The starting design is a nanobody of 126 residues, set against an HTH marR-type domain-containing protein from Parvularculaceae. Every structure and outcome described here comes from a prediction model, and real binding may differ.

Target sequence: MSEERDIAPDRKARGIALLLEQTARLVYDEKQPRALHAVQWSALRYLERAGAKSRNVAGLAKYLGVTSGPASRTAASLVSRGLAEVMDSPTDSRTKIINLTDAGHAALEHDPLNRCARIVHELGDDELSTLALALNKLHSRLSKPSDD

Starting nanobody: QVQLVESGGGPVEAGGSLRLSCAASGRILGFPTLAWFRQAPGKEREFLSVLLWINGATSIADSVKGRFTMSRDPAKITVYLQMNGLKPEDTAVYYCAAADRFLGDPEESASDFDDWGQGTQVTVSS

This is the structural model for those sequences.
């Protein structure tokens, strides 16, 4: 099979994909022994802003795009770190909810995504619009084979 | 903060199908929640479906499950409501709504949504 050296769109596309991956790595500092991983940050963000009926393992799983097993393990890791707690719903004692603790809320004040968002804020309006459309398209195509 | 414009409404015969569109404009927040509601004359707004923009995950109200489906087109920053098997009871103004919170319950309250479109009329004749 011959290699096609002059297919510029393939090389440019691969370069952009690599840049995307490397840029995402720069958002998180996972060098510290107890640093939170990207998925744990995602769960904290979700739990902070989830509506009351969705602040549970099922809502977290839906947000993360995983099944309940991985979502439950992520929630358990936050509970183990004292960042979240599980309790009965005040309106339905058969339903478990996951709330952030004071420590969980405090951790989000140092969310590494905040620095990234400040940098993104400095982009011009046209750059922001183009980036958002491209990222939405990439995310949609990468999320599932059955295209939701 | 988000401007929402519904379209695709109109008259349709019972048993028919219709697809509503809701174009979002202005700055797309990173990962907003979008929903469809409807309001029949003299009634409260009724929740139909909700979608998490980031991954397209949806929940749909039991009353329309199996007949209505919500979806999105990321390239057009648009969500859709596909309505099949329409009945005269489906006659209403259909609204698109957005929230700056993650909502995904099969039943959501209109009070949880901050931005609303002007609505599009659907009229189902018997």
């Amino acid at each position: 099979m011959s290699e096609e050296r002059d297919i510029a769109p393939d090389r440019k596309a691969r370069g952009i994909a690599l840049l995307l991956e490397q840029t995402a790595r720069l958002v998180y500092d996972e060098k510290q022994p107890r640093a939170l991983h990207a998925v744990q940050w995602s769960a904290l963000r979700y739990l902070e802003r989830a509506g009351a009926k969705s602040r549970n393992v099922a809502g977290l799983a839906k947000y993360l795009g995983v099944t309940s097993g991985p979502a439950s393990r992520t929630a358990a890791s936050l509970v183990s770190r004292g960042l979240a707690e599980v309790m009965d719903s005040p309106t339905d004692s058969r339903t478990k909810i996951i709330n952030l603790t004071d420590a969980g809320h405090a951790a989000l004040e140092h969310d590494p995504l905040n620095r990234c968002a400040r940098i993104v804020h400095e982009l011009g309006d046209d750059e922001l619009s183009t980036l958002a459309l491209a990222l939405n398209k990439l995310h949609s195509r990468l999320s599932k084979p059955s295209d939701d | 903060q988000v401007q929402l414009v519904e379209s695709g409404g109109g008259p349709v015969e019972a048993g028919g199908s219709l697809r509503l569109s809701c174009a979002a404009s202005g700055r797309i927040l990173g990962f907003p929640t979008l929903a469809w509601f409807r309001q029949a004359p003299g009634k409260e707004r009724e929740f139909l479906s909700v979608l998490l923009w980031i991954n397209g995950a949806t929940s749909i109200a039991d009353s329309v499950k199996g007949r209505f489906t919500m979806s999105r087109d990321p390239a057009k920053i648009t969500v859709y409501l596909q309505m099949n098997g329409l009945k005269p009871e489906d006659t209403a103004v259909y609204y698109c709504a957005a929230a700056d919170r993650f909502l995904g319950d099969p039943e959501e309250s209109a009070s949880d949504f901050d931005d609303w479109g002007q609505g599009t009329q659907v009229t189902v004749s018997s």

Residues are numbered sequentially along each chain, not by an antibody scheme. The nanobody sits mainly on two of its loops. In CDR3, D100 forms a salt bridge with target R49, while F102 rests against target Y46, R49 and Y63 and pairs its backbone with those of R49 and G51. The loop continues past target K53 and S54. CDR2 gathers around target K62 and Y63, and the binder's framework residues P74 and I77 lean on a helix near the end of the target chain.

## Step 1: Positions 101 and 105

What does R101K+D105G do in the binder's CDR3?

Result: It ranks higher than the start and becomes the current lead. R101 lies against target R49, whereas lysine only grazes R49 and G51. Glycine at 105 gives up the aspartate's contact with target K53 and just brushes S54. In CDR2, a hydrogen bond to target K62 passes from S59 to the backbone of T58. Both mutated positions lose packing, so the contacts offer no clear reason for the gain.

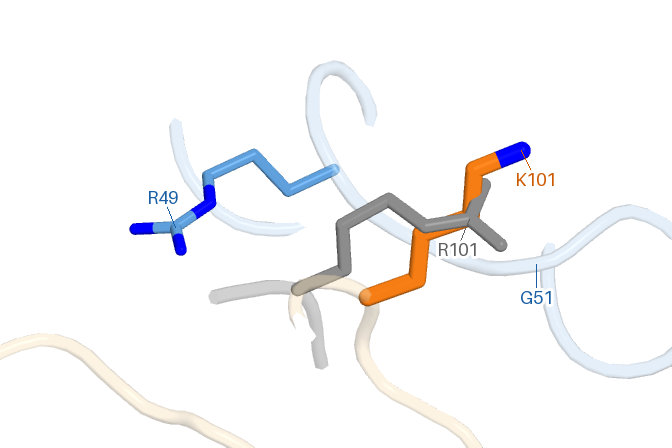
R101K near target R49 and G51, with the old side chain in gray, the new one in orange and target residues in blue. Dashes in these pictures mark polar contacts in a single prediction; only those that persist from model to model count as bonds in the text.

## Step 2: Position 101

How does an acidic residue fare here, with K101D?

Result: Predicted affinity is much lower. Aspartate stays only loosely in touch with target R49, and the binder's G104 loses its backbone hydrogen bond to target K62. An acid near an arginine looks attractive on paper, but no new salt bridge forms. A second negative charge beside the binder's D100 may instead unsettle the loop.

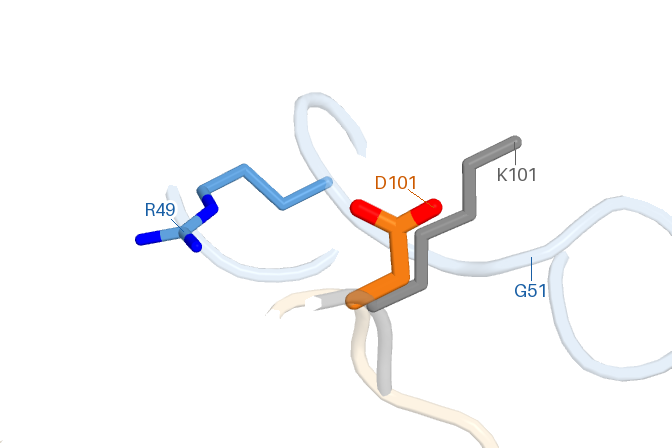
K101D with target R49 and G51.

## Step 3: Position 104

What comes of adding a methyl group to CDR3 with G104A?

Result: The mutation is predicted to be advantageous and joins the current lead. Alanine keeps the backbone hydrogen bond to target S54, though not the one to K62, and the binder's E108 gains a hydrogen bond to S54. Alanine allows fewer backbone shapes than glycine, so it may settle the loop in one that suits this surface.

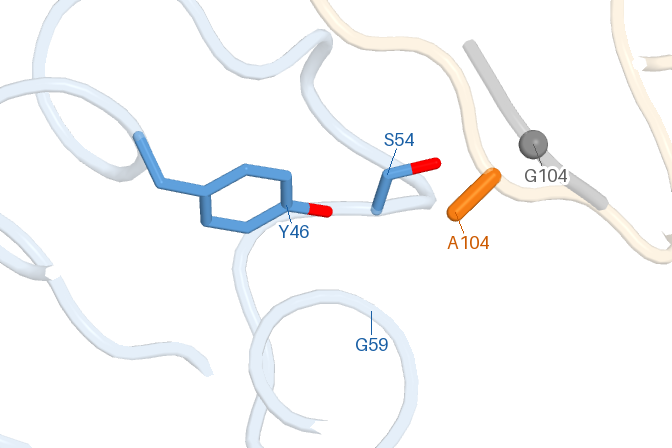
G104A with target Y46, S54 and G59.

## Step 4: Positions 32 and 33

How does the design respond to P32L+T33S in CDR1?

Result: It scores above the current lead and takes its place. Proline and leucine alike only skim target R49, and position 33 has no lasting target contact as either threonine or serine. Elsewhere, the binder's I28 settles against target S129 while I54 eases away from target Y63. The benefit may come indirectly through the shape of CDR1, and this step cannot assign it to either mutation.

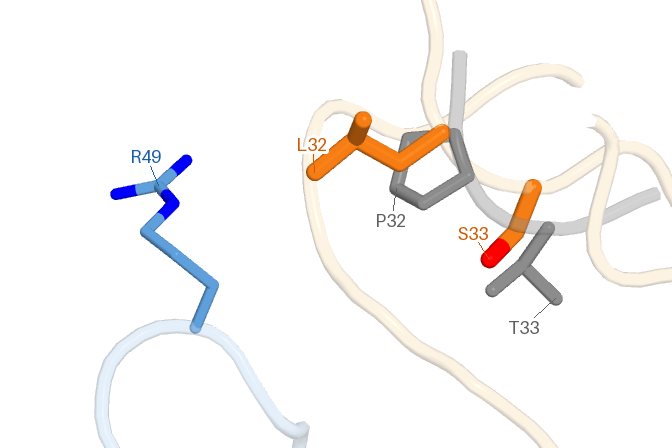
P32L+T33S with target R49.

## Step 5: Positions 102 and 104

What happens when CDR3 takes F102Y+A104P?

Result: The pair ranks lower. Tyrosine retains the phenylalanine's contacts and adds a hydrogen bond to target Y63. A104, which in the current lead also rests on target K62, becomes a proline lying against S54, G59 and K62. However, binder positions 104, 105 and 108 all lose their hydrogen bonds to target S54, and I28 leaves target S129. Proline has no backbone NH and restricts the chain, which could explain the losses at S54, although the tyrosine may share the blame.

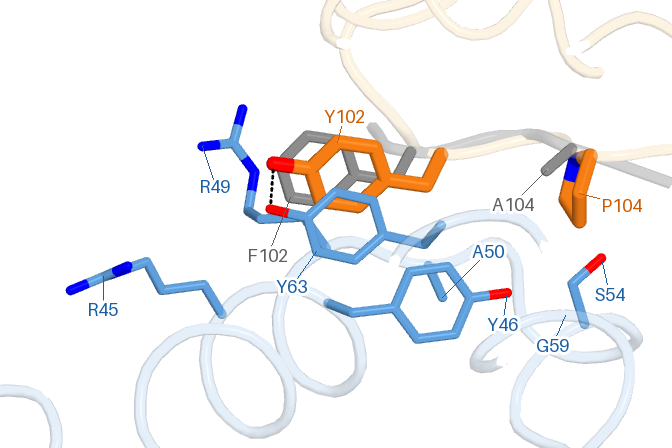
F102Y+A104P with target R45, Y46, R49, A50, S54, G59 and Y63.

## Step 6: Positions 54 and 102

What about a tyrosine in both CDR2 and CDR3, I54Y+F102Y?

Result: This design scores below the current lead. Where I54 makes only glancing contact, Y54 packs against target Y63 and forms a backbone hydrogen bond to H139. Y102 reproduces the phenylalanine's contacts, and the binder's I28 slips off target S129. F102Y is common to this step and the previous one, so its hydroxyl may be unwelcome, but neither step tests it alone.

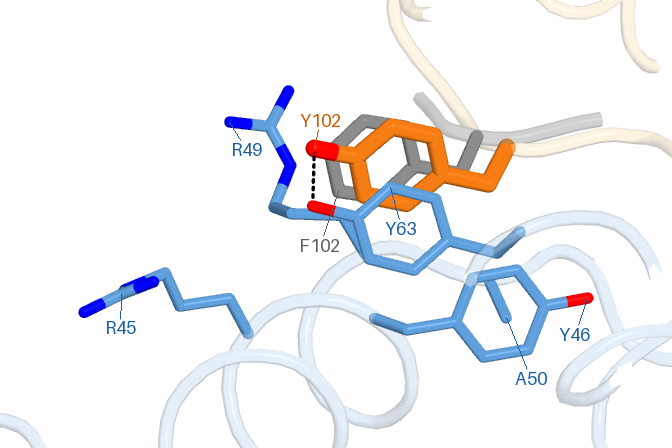
F102Y among target R45, Y46, R49, A50 and Y63.

## Step 7: Positions 59 and 101

How does S59D+K101Y, spanning CDR2 and CDR3, compare?

Result: Predicted affinity drops. Aspartate turns the serine's hydrogen bond with target K62 into a salt bridge, and tyrosine lies more fully on target R49 than lysine does. The binder's I54 and A104 also gain contacts, while T58 loses its bond to target K62 and I28 leaves S129. An exposed salt bridge must compete with water and can be worth little, but the contacts do not settle why this pair falls behind.

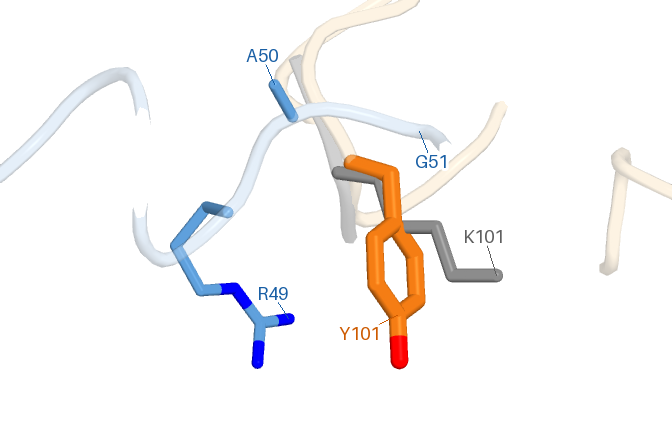
K101Y with target R49, A50 and G51.

## Step 8: Positions 28 and 54

What is the effect of I28L+I54R in CDR1 and CDR2?

Result: The combination is predicted to be damaging. Leucine does not hold the isoleucine's contact with target S129, despite having the same atoms in a different arrangement. Arginine at 54 loses the faint contact with target Y63 and merely brushes H139, so its charge finds no partner. Either change could account for the decline.

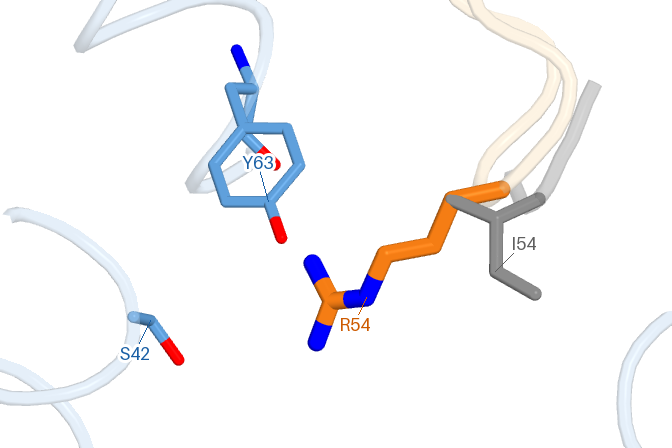
I54R with target S42 and Y63.

## Step 9: Positions 32 and 102

Where does L32D+F102I, in CDR1 and CDR3, leave the design?

Result: It ranks far lower. Aspartate at 32 drifts out of contact with target R49. Isoleucine at 102 keeps the backbone pairing and still meets target Y46, R49 and Y63, but misses A50. The binder's L52 also leaves target K62, and I28 leaves S129. A branched side chain probably fills this aromatic site less well than a flat ring, though the new charge in CDR1 may contribute.

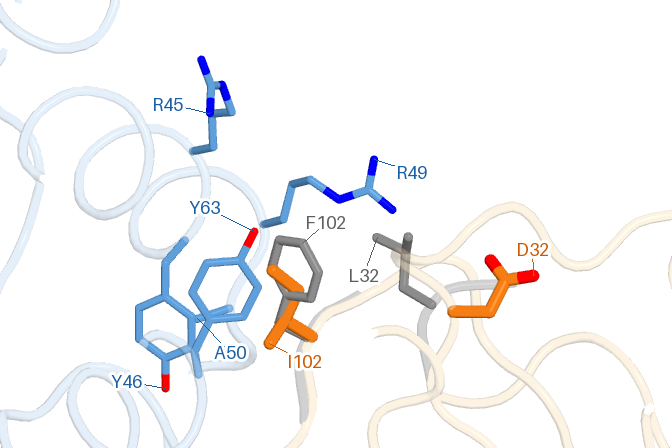
L32D+F102I with target R45, Y46, R49, A50 and Y63.

## Step 10: Positions 54 and 55

How do the neighboring CDR2 mutations I54Q+N55Y perform?

Result: They score well below the current lead. Glutamine gains packing on target Y63 and a backbone hydrogen bond to H139. Tyrosine lies against target Y63 and L64 but gives up the asparagine's hydrogen bonds to the backbone of K62 and Y63. The binder's A104 gains a bond to target K62, while S59, P74 and I28 lose contacts. A small amide suits exposed backbone groups, so losing N55 is a plausible cause, though not an isolated one.

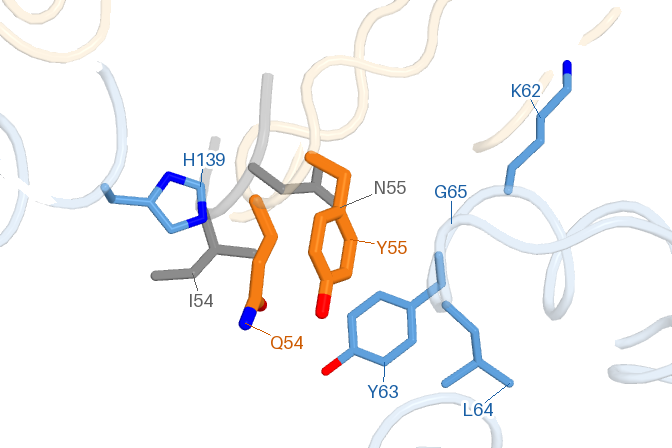
I54Q+N55Y with target K62, Y63, L64, G65 and H139.

## Step 11: Positions 32 and 107

What follows from L32F+E107N in CDR1 and CDR3?

Result: The pair is predicted to be tolerated, with no real gain, and the current lead stays. Phenylalanine loses the leucine's slight contact with target R49. Asparagine forms a backbone hydrogen bond to target K53, which the glutamate only grazes, and the binder's S109 bonds to K53 too. Meanwhile I54 meets target Y63, and S59 lets go of target K62. These gains and losses may simply cancel.

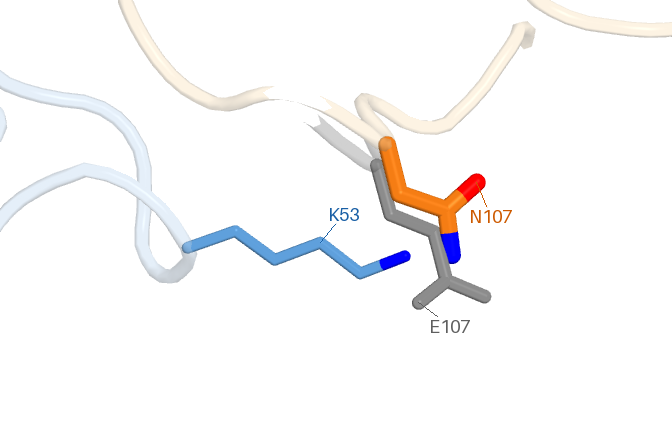
E107N beside target K53.

## Step 12: Positions 105 and 108

How does CDR3 take G105I+E108R?

Result: Predicted affinity falls sharply. Isoleucine keeps the glycine's backbone bond to target S54 and adds packing there, and the binder's A104 reaches target G59. Arginine, however, loses the glutamate's hydrogen bond to S54 and finds no other partner. A positive charge may be unwelcome near target K53 and K62, or the branched isoleucine may strain the loop.

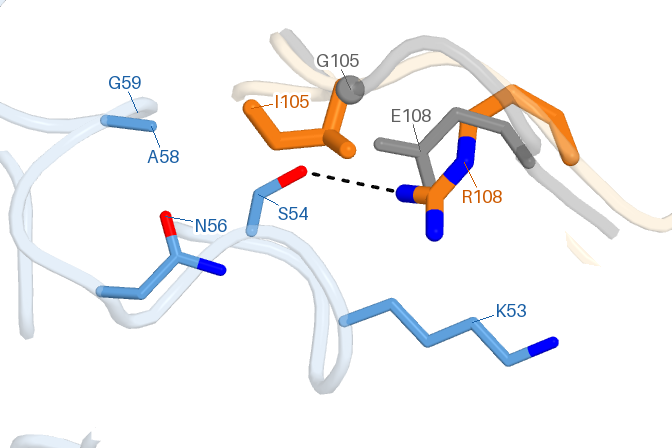
G105I+E108R with target K53, S54, N56, A58 and G59.

## Step 13: Position 102

What does F102A alone do in CDR3?

Result: It is predicted to be strongly damaging. Alanine preserves the backbone pairing with target R49 and G51, but its packing shrinks to Y46, leaving R49, A50 and Y63 behind. The binder's I28 also comes away from target S129. This single mutation shows that the side chain matters, probably because the ring covers a pocket lined by tyrosines and the long arm of R49.

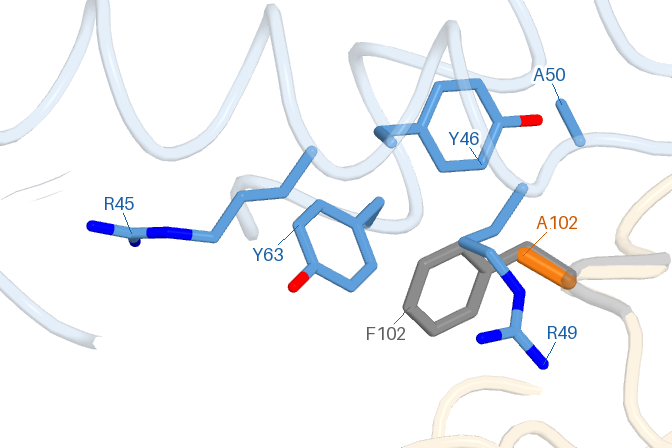
F102A among target R45, Y46, R49, A50 and Y63.

## Step 14: Positions 52 and 103

What do the hydrophobic swaps L52M+L103I change in CDR2 and CDR3?

Result: The design ranks about level with the current lead, which is kept. Methionine stays on target Y63 and trades K62 for Y46. Isoleucine, like leucine, only skims target G51 and S54. The binder's K101 moves against target G51, while S59 and G105 lose their hydrogen bonds to the target. Similar nonpolar side chains seem to serve equally well here.

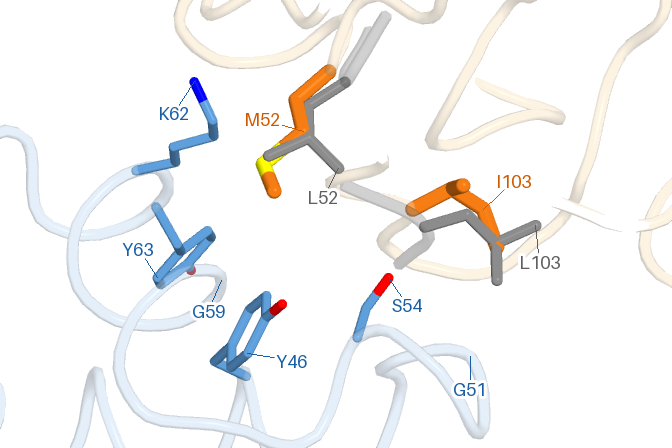
L52M+L103I with target Y46, G51, S54, G59, K62 and Y63.

## Step 15: Positions 32 and 105

What if L32P+G105D restores two starting residues?

Result: Predicted affinity is essentially unchanged, and the reversions are not kept. Proline grazes target R49 just as leucine does. Aspartate keeps the backbone bond to target S54 and regains K53, to which the binder's E107 now bonds as well. I28 leaves target S129 without a net penalty, a warning against blaming that contact for earlier declines.

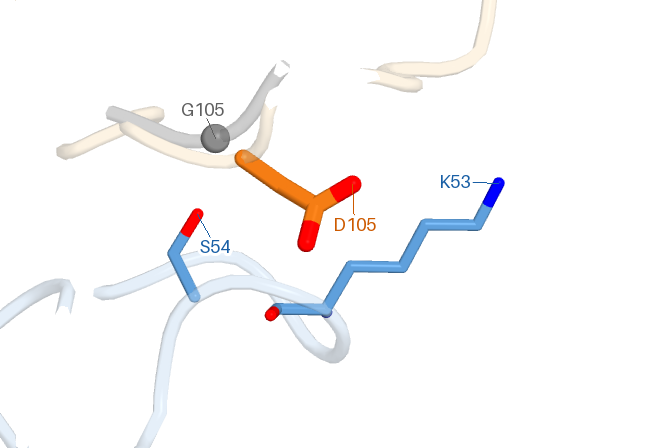
G105D with target K53 and S54.

## Step 16: Positions 28 and 54

How does I28F+I54T fare in CDR1 and CDR2?

Result: It ranks lower. Phenylalanine gives up target S129 for a glancing contact with D125, and threonine swaps the isoleucine's light contacts for a backbone hydrogen bond to target H139. The binder's R27 gains a salt bridge with target D125, and I77 meets L133. These additions leave the drop unexplained, although every design that replaces I54 has scored below the current lead.

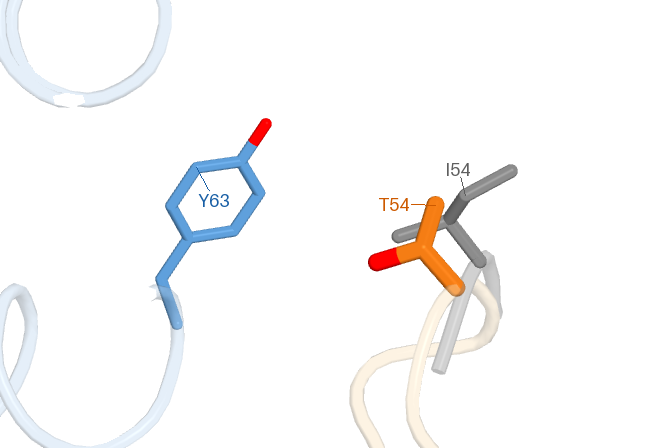
I54T near target Y63.

## Step 17: Position 105

What does G105D do on its own in CDR3?

Result: It is predicted to be neutral, so glycine stays. Aspartate again holds the backbone bond to target S54 and lies against K53, while the binder's E107 gains a backbone bond to K53. Read with step 15, this suggests that neither G105 nor L32 is essential. R101K and T33S may therefore explain the earlier gains, though neither is tested alone.

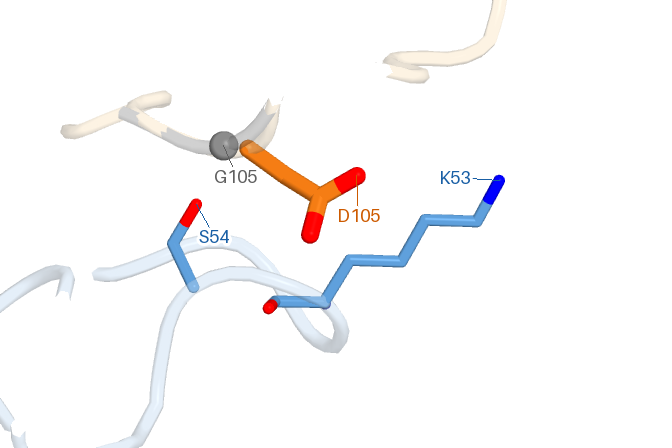
G105D on its own, beside target K53 and S54.

## The overall best design

The best design is the one from step 4. It carries P32L+T33S+R101K+G104A+D105G and ranks far above the start, with a confidently predicted interface.

Final nanobody: QVQLVESGGGPVEAGGSLRLSCAASGRILGFLSLAWFRQAPGKEREFLSVLLWINGATSIADSVKGRFTMSRDPAKITVYLQMNGLKPEDTAVYYCAAADKFLAGPEESASDFDDWGQGTQVTVSS

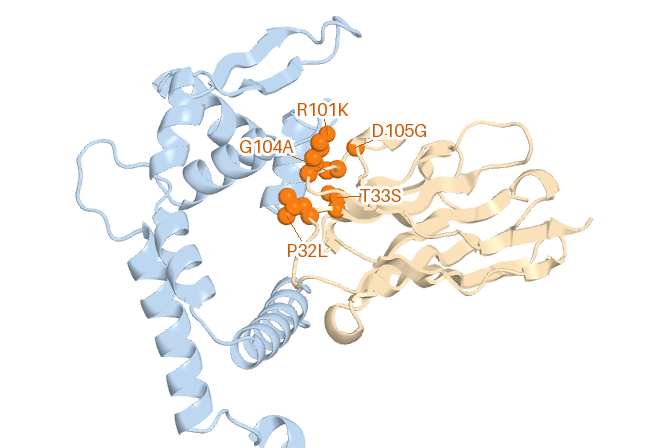
The final complex, with the target in pale blue, the binder in pale orange and the side chains that differ from the start as orange spheres.

## What this target wants

The predictions favor phenylalanine at binder position 102, filling the site formed by target Y46, R49, A50 and Y63, with the acidic D100 alongside to pair with R49. They favor lysine over aspartate at 101 and alanine over glycine at 104. Further along CDR3, the preferred design meets target S54 through the backbone of 104 and 105 and through E108. Glycine or aspartate serves at 105.

In CDR2, the predictions favor leucine or methionine at 52 against target Y63, and a small amide at 55 for the backbone of target K62 and Y63. Binder A57, T58 and S59 complete the hold on K62. Isoleucine is the safest choice at 54 and at CDR1 position 28, although the evidence comes from paired mutations. Position 32 accepts leucine, proline or phenylalanine.

The clearest things to avoid are removing the ring at 102 and placing an acid at 101. Proline at 104, tyrosine at 55 or 102, and G105I+E108R also appear only in designs that rank lower. Extra contacts at the rim do not reliably raise predicted affinity, so the predictions favor preserving the aromatic anchor and the hydrogen bonds around it.